# Side-chain replacements at a nanobody interface with ribosomal protein eL18

A surface that mixes charged, polar and nonpolar side chains poses a chemical problem: a binder must cover it closely while making up for the water it strips from polar groups. Here that surface belongs to large ribosomal subunit protein eL18 from Candidatus Altarchaeota, and the binder is a nanobody. All structures and outcomes below are computed predictions, not laboratory measurements.

Target sequence: MRTHYAEDVNRLQLIEELKKTAKEKNAAVWGKIADELSRTRKKRRCVNVWKINKFTQKGDVVLIPGKVLGDGILDHKVEVAAFKFTENAKEKIKDYGGEIISIPELLKKNPEGSNIKIIS

Starting nanobody: QVQLQESGGGLVQPGGSLRLSCAASGDTSGLFVYGWYRQSPGKQRELVATITTSGFKYHVYSVKGRFTISRENAKNAWYLQMNSLKPEDTGVYYCHADRGFEPFSWGQGTQVTVSS

Predicted starting complex, target first:
């Protein structure tokens, strides 16, 4: 019997919310994020802060459909939404005045999904 | 910071019903998933049911059809209606709330005992 941790339940519930919003707002981006979060454990996305640094500019809102890891340098302010963060990643994002938010909160703030960079 | 408080536990005979309540206070902004877990003696805490702010419900197989989670939209309160209770439902029930990433928030627990 599989144990049900809060993280597994949160992933399933988030996938359903993303699919609903994608349909209601005709916003394909949320459908794509739902698909990425549905990947099997071994294929789930992990992105290090160096990649966020490379592909964003100061003030960007970036969405990672998975986990953010702390390797490398992040040297400018970004708002980062992801399913999970390591503690090192959280620290590096905040060091330059950036913020971390959950995917549910981003979905609530911007249901149309406009002006969001997706990095995977 | 959010504070969670359970109520509604007690002693009940097999086949009986109980309704658990959870009230949230403090900073409840951003809460997305609301849930109930339980812990039987000598076992790990296990999921029972969850509900989202949009009303999507999930119940584990062992309670499906007998337990129903619900949430009041205008309040930071959610409920677990437990019908057709069995001795194996005995345990401490914890409410749970979370913003989609850690840290998770837990209540202190309420005892449910099902025995003849």
């Amino acid at each position: 019997m599989r144990t049900h941790y809060a993280e597994d339940v949160n992933r399933l519930q988030l996938i359903e919310e993303l699919k609903k919003t994608a349909k209601e707002k005709n916003a394909a981006v949320w459908g794509k994020i739902a698909d990425e979060l549905s990947r099997t454990r071994k294929k789930r996305r992990c992105v290090n802060v160096w990649k966020i640094n490379k592909f964003t500019q100061k003030g960007d809102v970036v969405l990672i459909p998975g986990k953010v890891l702390g390797d490398g340098i992040l040297d400018h302010k970004v708002e980062v939404a992801a399913f999970k963060f390591t503690e090192n990643a959280k620290e590096k994002i905040k060091d330059y005045g950036g913020e971390i938010i959950s995917i549910p909160e981003l979905l609530k703030k911007n249901p149309e999904g406009s002006n969001i960079k997706i990095i995977s | 910071q959010v504070q969670l408080q359970e109520s509604g536990g007690g002693l009940v005979q097999p086949g009986g019903s109980l309704r658990l309540s959870c009230a949230a206070s403090g900073d409840t902004s951003g809460l997305f998933v609301y849930g109930w877990y339980r812990q039987s003696p000598g076992k790990q805490r296990e999921l029972v049911a969850t509900i989202t702010t949009s009303g999507f419900k999930y119940h584990v197989y062992s309670v499906k059809g007998r337990f129903t989670i619900s949430r009041e939209n205008a309040k930071n309160a959610w409920y677990l209606q437990m019908n057709s209770l069995k001795p194996e439902d005995t345990g401490v029930y914890y409410c749970h709330a979370d913003r989609g990433f850690e840290p998770f928030s837990w209540g202190q627990g309420t005892q449910v005992t099902v025995s003849s």

Numbering is sequential along each chain and follows no antibody scheme. Replacements are always in the binder, and each step is compared with the baseline, the best design so far. The starting design has no reliably modelled position on the target.

## CDR2 and the neighbouring loops

Step 1, p.Thr52Trp + p.Asp98Leu, is predicted to impair binding. It adds a bulky ring to CDR2 and removes a charge from CDR3. Neither this variant nor the baseline docks reliably, so no contacts are available to explain the result.

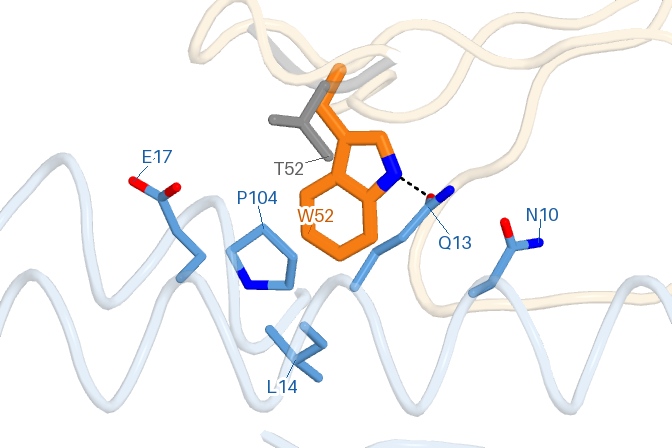
The p.Thr52Trp site with target Asn10, Gln13, Leu14 and Glu17, showing the old side chain in gray, the new one in orange and target residues in blue. Dashes in these pictures mark polar contacts in a single prediction; the text follows the consensus of the predictions, so the two can differ.

In step 2, p.Phe56Tyr is predicted to impair binding. The replacement only adds a hydroxyl to a CDR2 ring, but the placement remains uncertain and the cause cannot be traced.

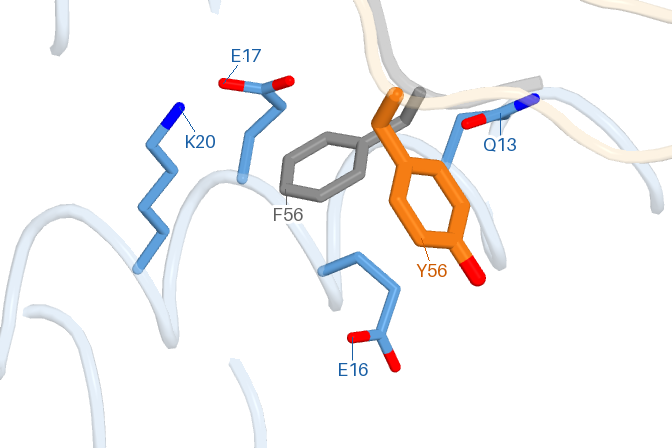
The p.Phe56Tyr site with target Gln13, Glu16, Glu17 and Lys20.

Step 3, p.Phe56Ile, is predicted to improve binding. A defined complex now emerges, in which the backbone of binder Ile56 hydrogen-bonds to target Gln13 and its side chain rests against target Glu16 and Glu17. Glutamate has methylene groups beneath its charged tip, which may explain how a nonpolar residue suits this helix. The variant becomes the baseline.

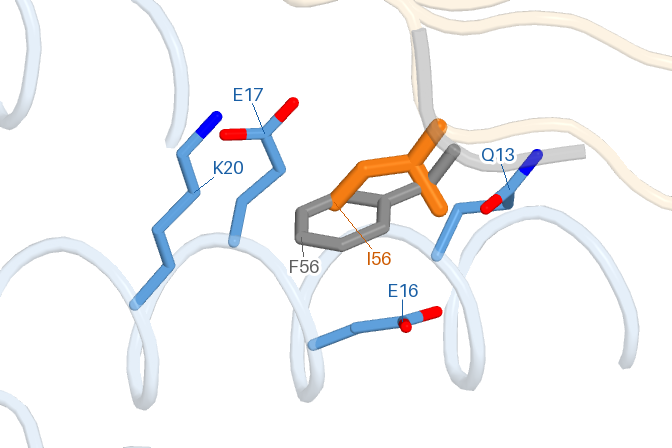
The p.Phe56Ile site with target Gln13, Glu16, Glu17 and Lys20.

With p.Val33Leu + p.Thr53Phe, step 4 is predicted to improve binding greatly. In CDR1, Val33 lies against target Asn10, and the longer leucine reaches Gln13 as well. In CDR2, Thr53 has no consistent partner, whereas phenylalanine contacts target Glu17 and Lys108, spanning two helices. Hydrogen bonds also form from the binder's Leu31 backbone to target Lys108 and from binder Ser54 to target Lys20. The larger side chains plausibly fill empty space, although their contributions cannot be separated. Both are carried forward.

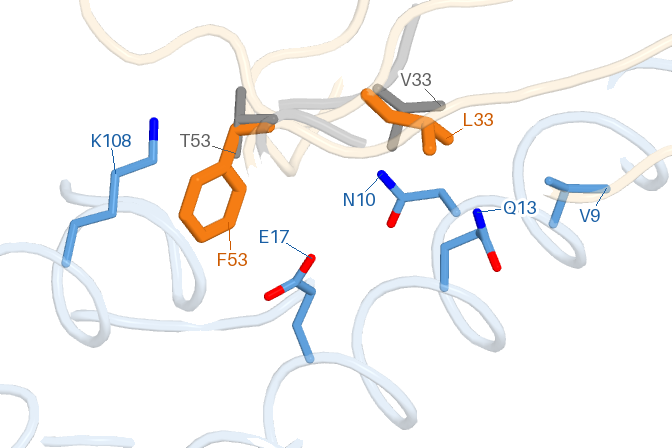
The p.Val33Leu + p.Thr53Phe sites with target Val9, Asn10, Gln13, Glu17 and Lys108.

## CDR3 and the contacts along the helix

Step 5 combines p.Ile56Phe + p.Phe101Leu and is predicted to improve binding. The restored Phe56 keeps the isoleucine's contacts and extends to target Lys20. In CDR3, Phe101 lies on target Ile100, Ile101 and Ser102, while leucine keeps Ser102 and trades the isoleucines for target Phe85.

Binder Tyr37 and Leu47, in the framework, gain contacts with target Arg2 and Ala6, respectively. Binder Ser54 exchanges its hydrogen bond to target Lys20 for a backbone bond to Glu17, and binder Asp98 loses its bond to target Asn10. The contrast with step 3 could mean that the preference at position 56 depends on context, or that Leu101 supplies the gain. Both replacements enter the baseline.

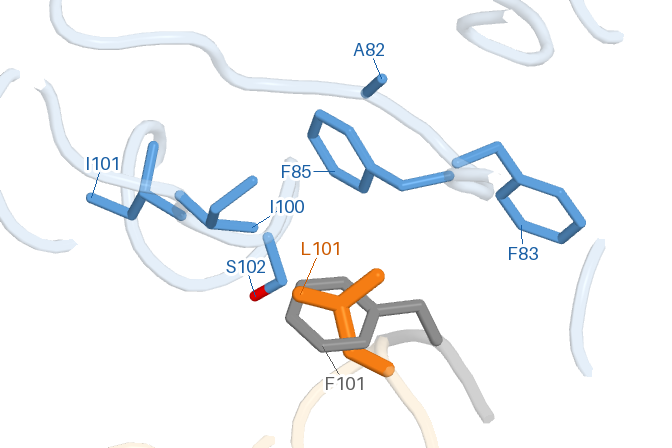
The p.Phe101Leu site with target Phe83, Phe85, Ile100, Ile101 and Ser102.

Step 6, p.Phe53Met + p.Phe56Val, is predicted to impair binding severely. Met53 retains target Lys108 but loses Glu17. Val56 keeps the backbone bond to target Gln13 but no longer covers Glu16, Glu17 or Lys20. The bond from binder Leu31 to target Lys108 also disappears. Binder Ser54 and Asp98 gain hydrogen bonds, but these apparently cannot make up for the lost packing.

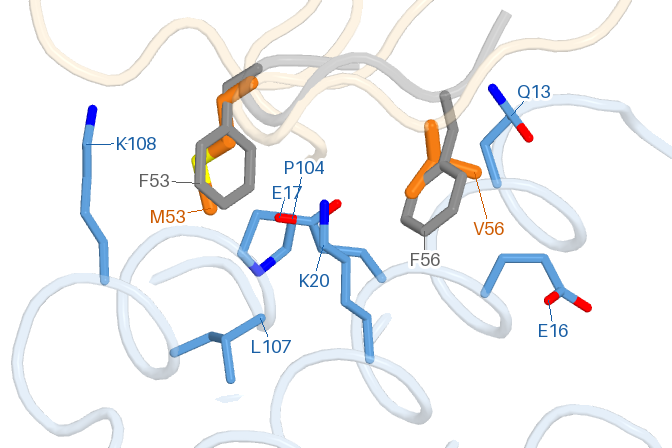
The p.Phe53Met + p.Phe56Val sites with target Gln13, Glu16, Glu17, Lys20 and Lys108.

For step 7, p.Phe53Leu + p.Tyr58Leu, the prediction is strongly impaired binding. Leu53 holds neither of the ring's partners, target Glu17 and Lys108. Binder Tyr58 hydrogen-bonds to target Tyr5 and lies against Tyr5 and Val9, whereas leucine, with no ring or hydroxyl, rests on Gln13. Either loss could account for the decline. The baseline stands.

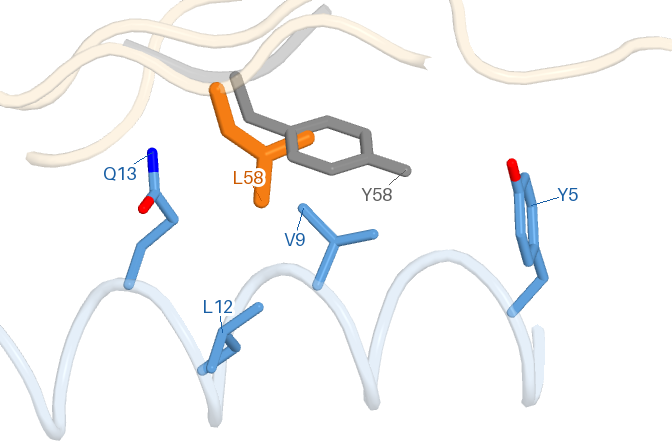
The p.Tyr58Leu site with target Tyr5, Val9, Leu12 and Gln13.

Step 8, p.Ile51Met, is predicted to leave binding essentially unchanged. Both side chains only graze target Gln13, so this nonpolar exchange probably has little interface to alter. Ile51 stays.

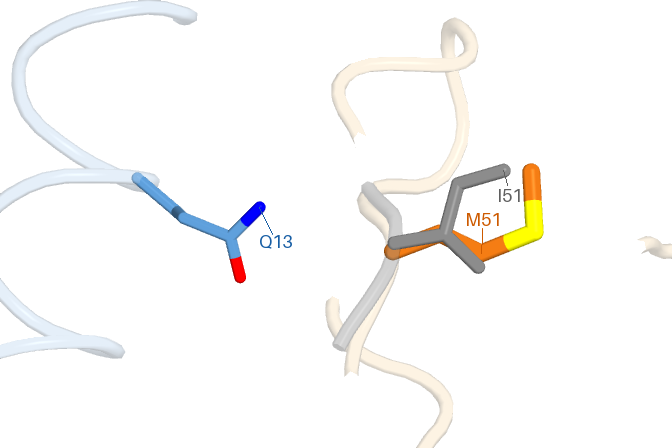
The p.Ile51Met site with target Gln13.

In step 9, p.Thr50Ile + p.Ser54Gln is predicted to impair binding greatly. In the baseline, binder Thr50 hydrogen-bonds to target Gln13, while binder Ser54 bonds to target Glu17 through both backbone and side chain and lies against Lys20. The variant has no dependable placement. Isoleucine lacks a hydroxyl and glutamine may be too long for the serine's space, though neither explanation is tested alone.

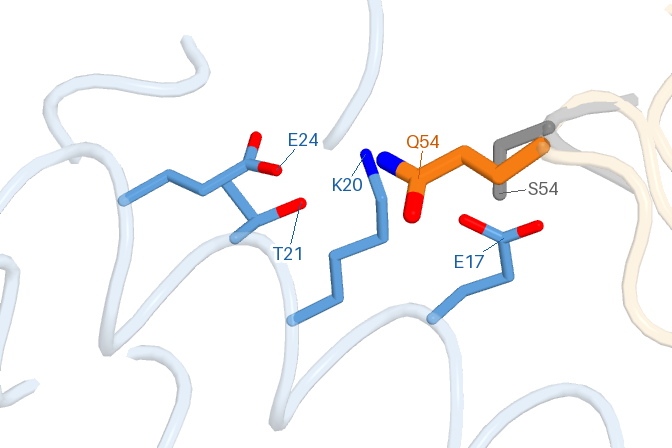
The p.Ser54Gln variant laid onto the baseline's pose, with target Glu17, Lys20, Thr21 and Glu24.

## CDR1 and the target's N-terminus

Step 10, p.Phe32Thr, is predicted to impair binding sharply. Binder Phe32 spans target Leu14 and Pro104, a nonpolar patch well suited to a ring, but the small, polar threonine reaches only Pro104. Binder Leu33 also loses target Gln13, and binder Tyr37 loses target Arg2 and Ala6. This single replacement suggests that the ring helps seat the surrounding interface.

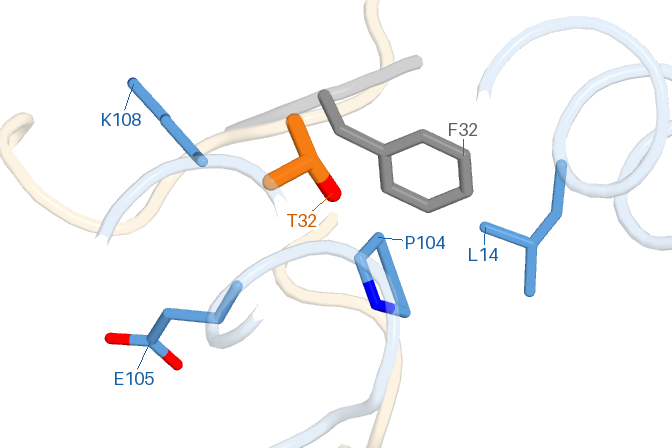
The p.Phe32Thr site with target Leu14, Pro104, Glu105 and Lys108.

No appreciable change in binding is predicted for step 11, p.Phe104Gln. The binder's ring lies on target Arg2, while glutamine finds no lasting partner. Binder Tyr37 and His96 also leave Arg2, and its salt bridge with binder Asp98 breaks. Contacts to this arginine therefore seem to contribute little, perhaps because it sits at the chain end. The baseline keeps Phe104.

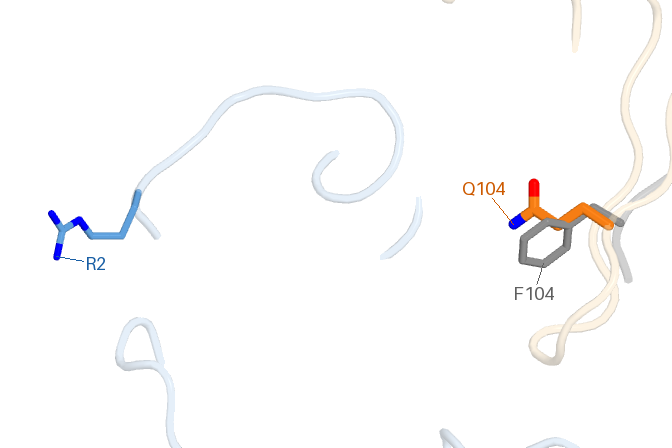
The p.Phe104Gln site with target Arg2.

Step 12 pairs p.Phe32Met + p.Phe104Leu and is predicted to impair binding greatly. Met32 keeps target Pro104 and reaches Lys108 but, like threonine, loses Leu14. Binder Leu104 has no consistent contact, and the same interactions with target Arg2 vanish as in step 11. Since that loss was tolerated, position 32 is the likelier cause, though it is not isolated here.

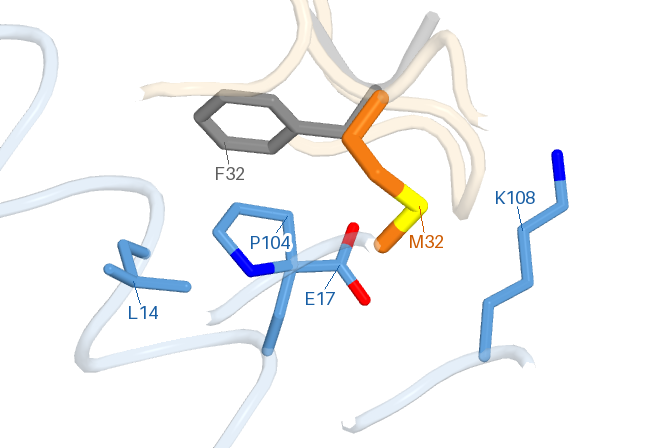
The p.Phe32Met site with target Leu14, Glu17, Pro104 and Lys108.

## Contacts across the three loops

A large impairment of binding is predicted for step 13, p.Phe56Arg + p.Gly100His. In the baseline, binder Phe56 covers target Glu16, Glu17 and Lys20, and binder Gly100 just skims target Phe83, Ser102 and Pro104. The variant cannot be placed reliably. Arginine might be expected to suit the glutamates, but it would also approach Lys20, and histidine may crowd a space that glycine fits. The cause remains unresolved.

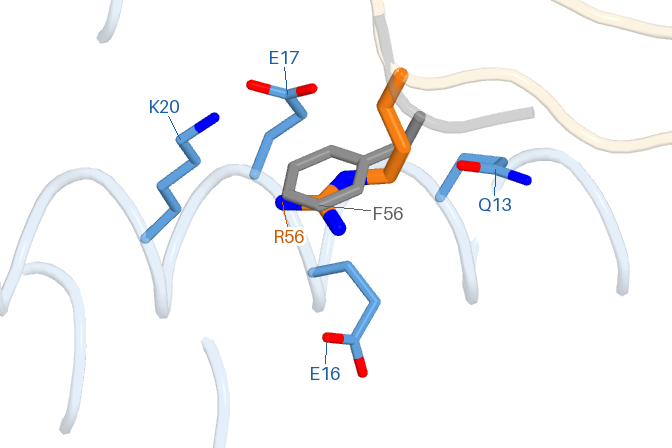
The p.Phe56Arg site with target Gln13, Glu16, Glu17 and Lys20.

Step 14, p.Phe53Tyr + p.Leu101Thr, is predicted to impair binding. Tyr53 preserves the contacts with target Glu17 and Lys108, whereas binder Thr101 keeps target Ser102 but loses Phe85. Reduced nonpolar packing in CDR3 is a plausible reason, although a cost from the tyrosine hydroxyl cannot be excluded. Neither replacement is kept.

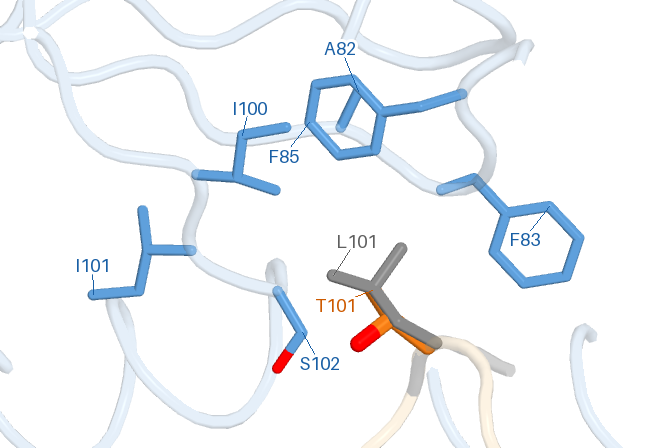
The p.Leu101Thr site with target Phe83, Phe85, Ile100, Ile101 and Ser102.

In step 15, p.Gly30Ile is predicted to improve binding. Both residues only brush target Glu105 and Lys108, so direct contact does not explain the gain. Elsewhere, binder Val60 meets target Tyr5, binder Asp98 regains its bond to target Asn10, and binder Leu101 reaches target Ile101, while some packing on target Arg2 and Ala6 is lost. Replacing a flexible glycine may steady CDR1. Ile30 joins the baseline.

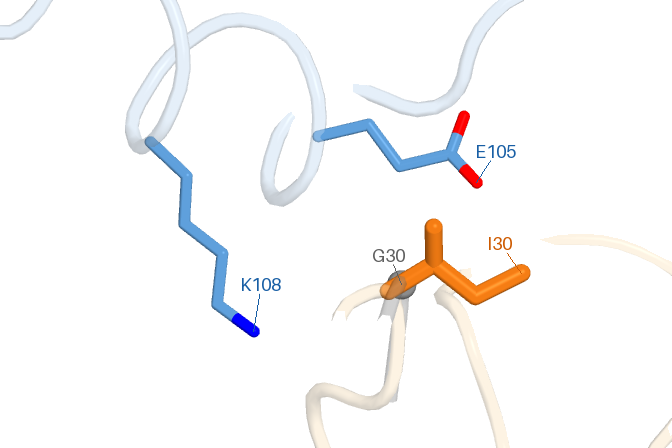
The p.Gly30Ile site with target Glu105 and Lys108.

Step 16, p.Tyr58His + p.Gly100Asp, is predicted to impair binding severely. His58 still hydrogen-bonds to target Tyr5 and contacts Val9, but the smaller ring no longer packs against Tyr5. Binder Gly100 skims target Arg2, Phe83, Ser102 and Pro104, while aspartate skims only Ser102. Binder Ser54 also loses target Lys20. Either the reduced ring contact or the added charge could be responsible, and the baseline is retained.

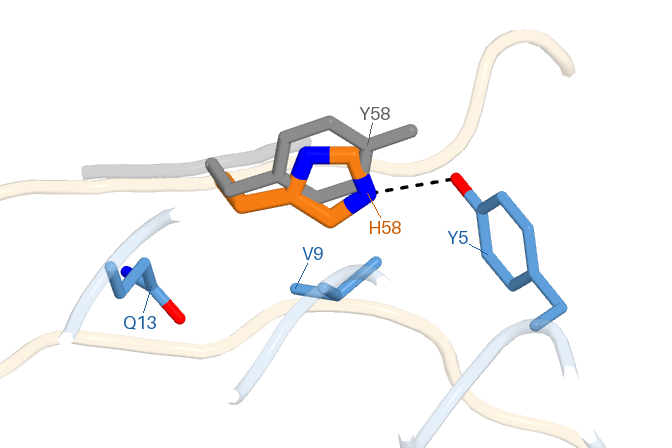
The p.Tyr58His site with target Tyr5, Val9 and Gln13.

## The whole interface

The best design comes from step 15 and carries p.Gly30Ile + p.Val33Leu + p.Thr53Phe + p.Phe101Leu, with position 56 back at its original phenylalanine. It is predicted to bind far better than the start, through a confidently modelled interface.

Final nanobody: QVQLQESGGGLVQPGGSLRLSCAASGDTSILFLYGWYRQSPGKQRELVATITFSGFKYHVYSVKGRFTISRENAKNAWYLQMNSLKPEDTGVYYCHADRGLEPFSWGQGTQVTVSS

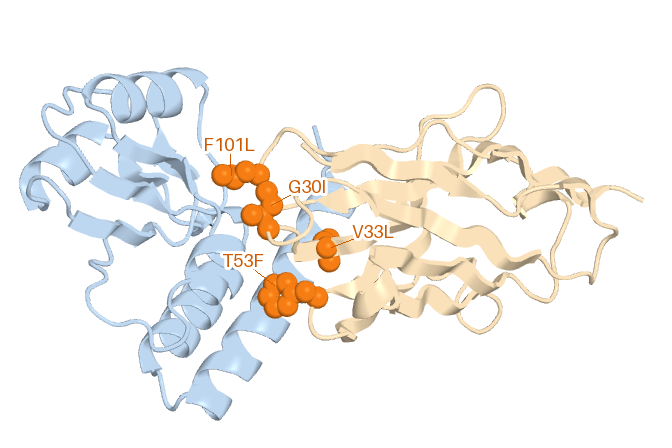
The final complex, with the target in pale blue, the binder in pale orange and side chains that differ from the start as orange spheres.

The predictions favor broad nonpolar side chains laid across the target's helices. Binder Phe32, on target Leu14 and Pro104, has the most direct support. Paired replacements also point to binder Phe53 between target Glu17 and Lys108, Phe56 along target Glu16, Glu17 and Lys20, and Tyr58 on target Tyr5 and Val9. In the binder, leucines suit position 33, against target Asn10 and Gln13, and position 101, against target Phe85, while isoleucine is preferred to glycine at position 30.

Among these side chains, the favored design keeps small hydroxyl residues: binder Thr50 bonds to target Gln13, and binder Thr52 and Ser54 bond to target Glu17. The predictions argue against giving up the aromatic rings at binder positions 32, 53 and 58 and, with less certainty, against enlarging the hydroxyl residues, charging position 56 or replacing Gly100. Binder positions 51 and 104 appear more tolerant, and contacts with target Arg2 seem to matter less than close coverage of the helices.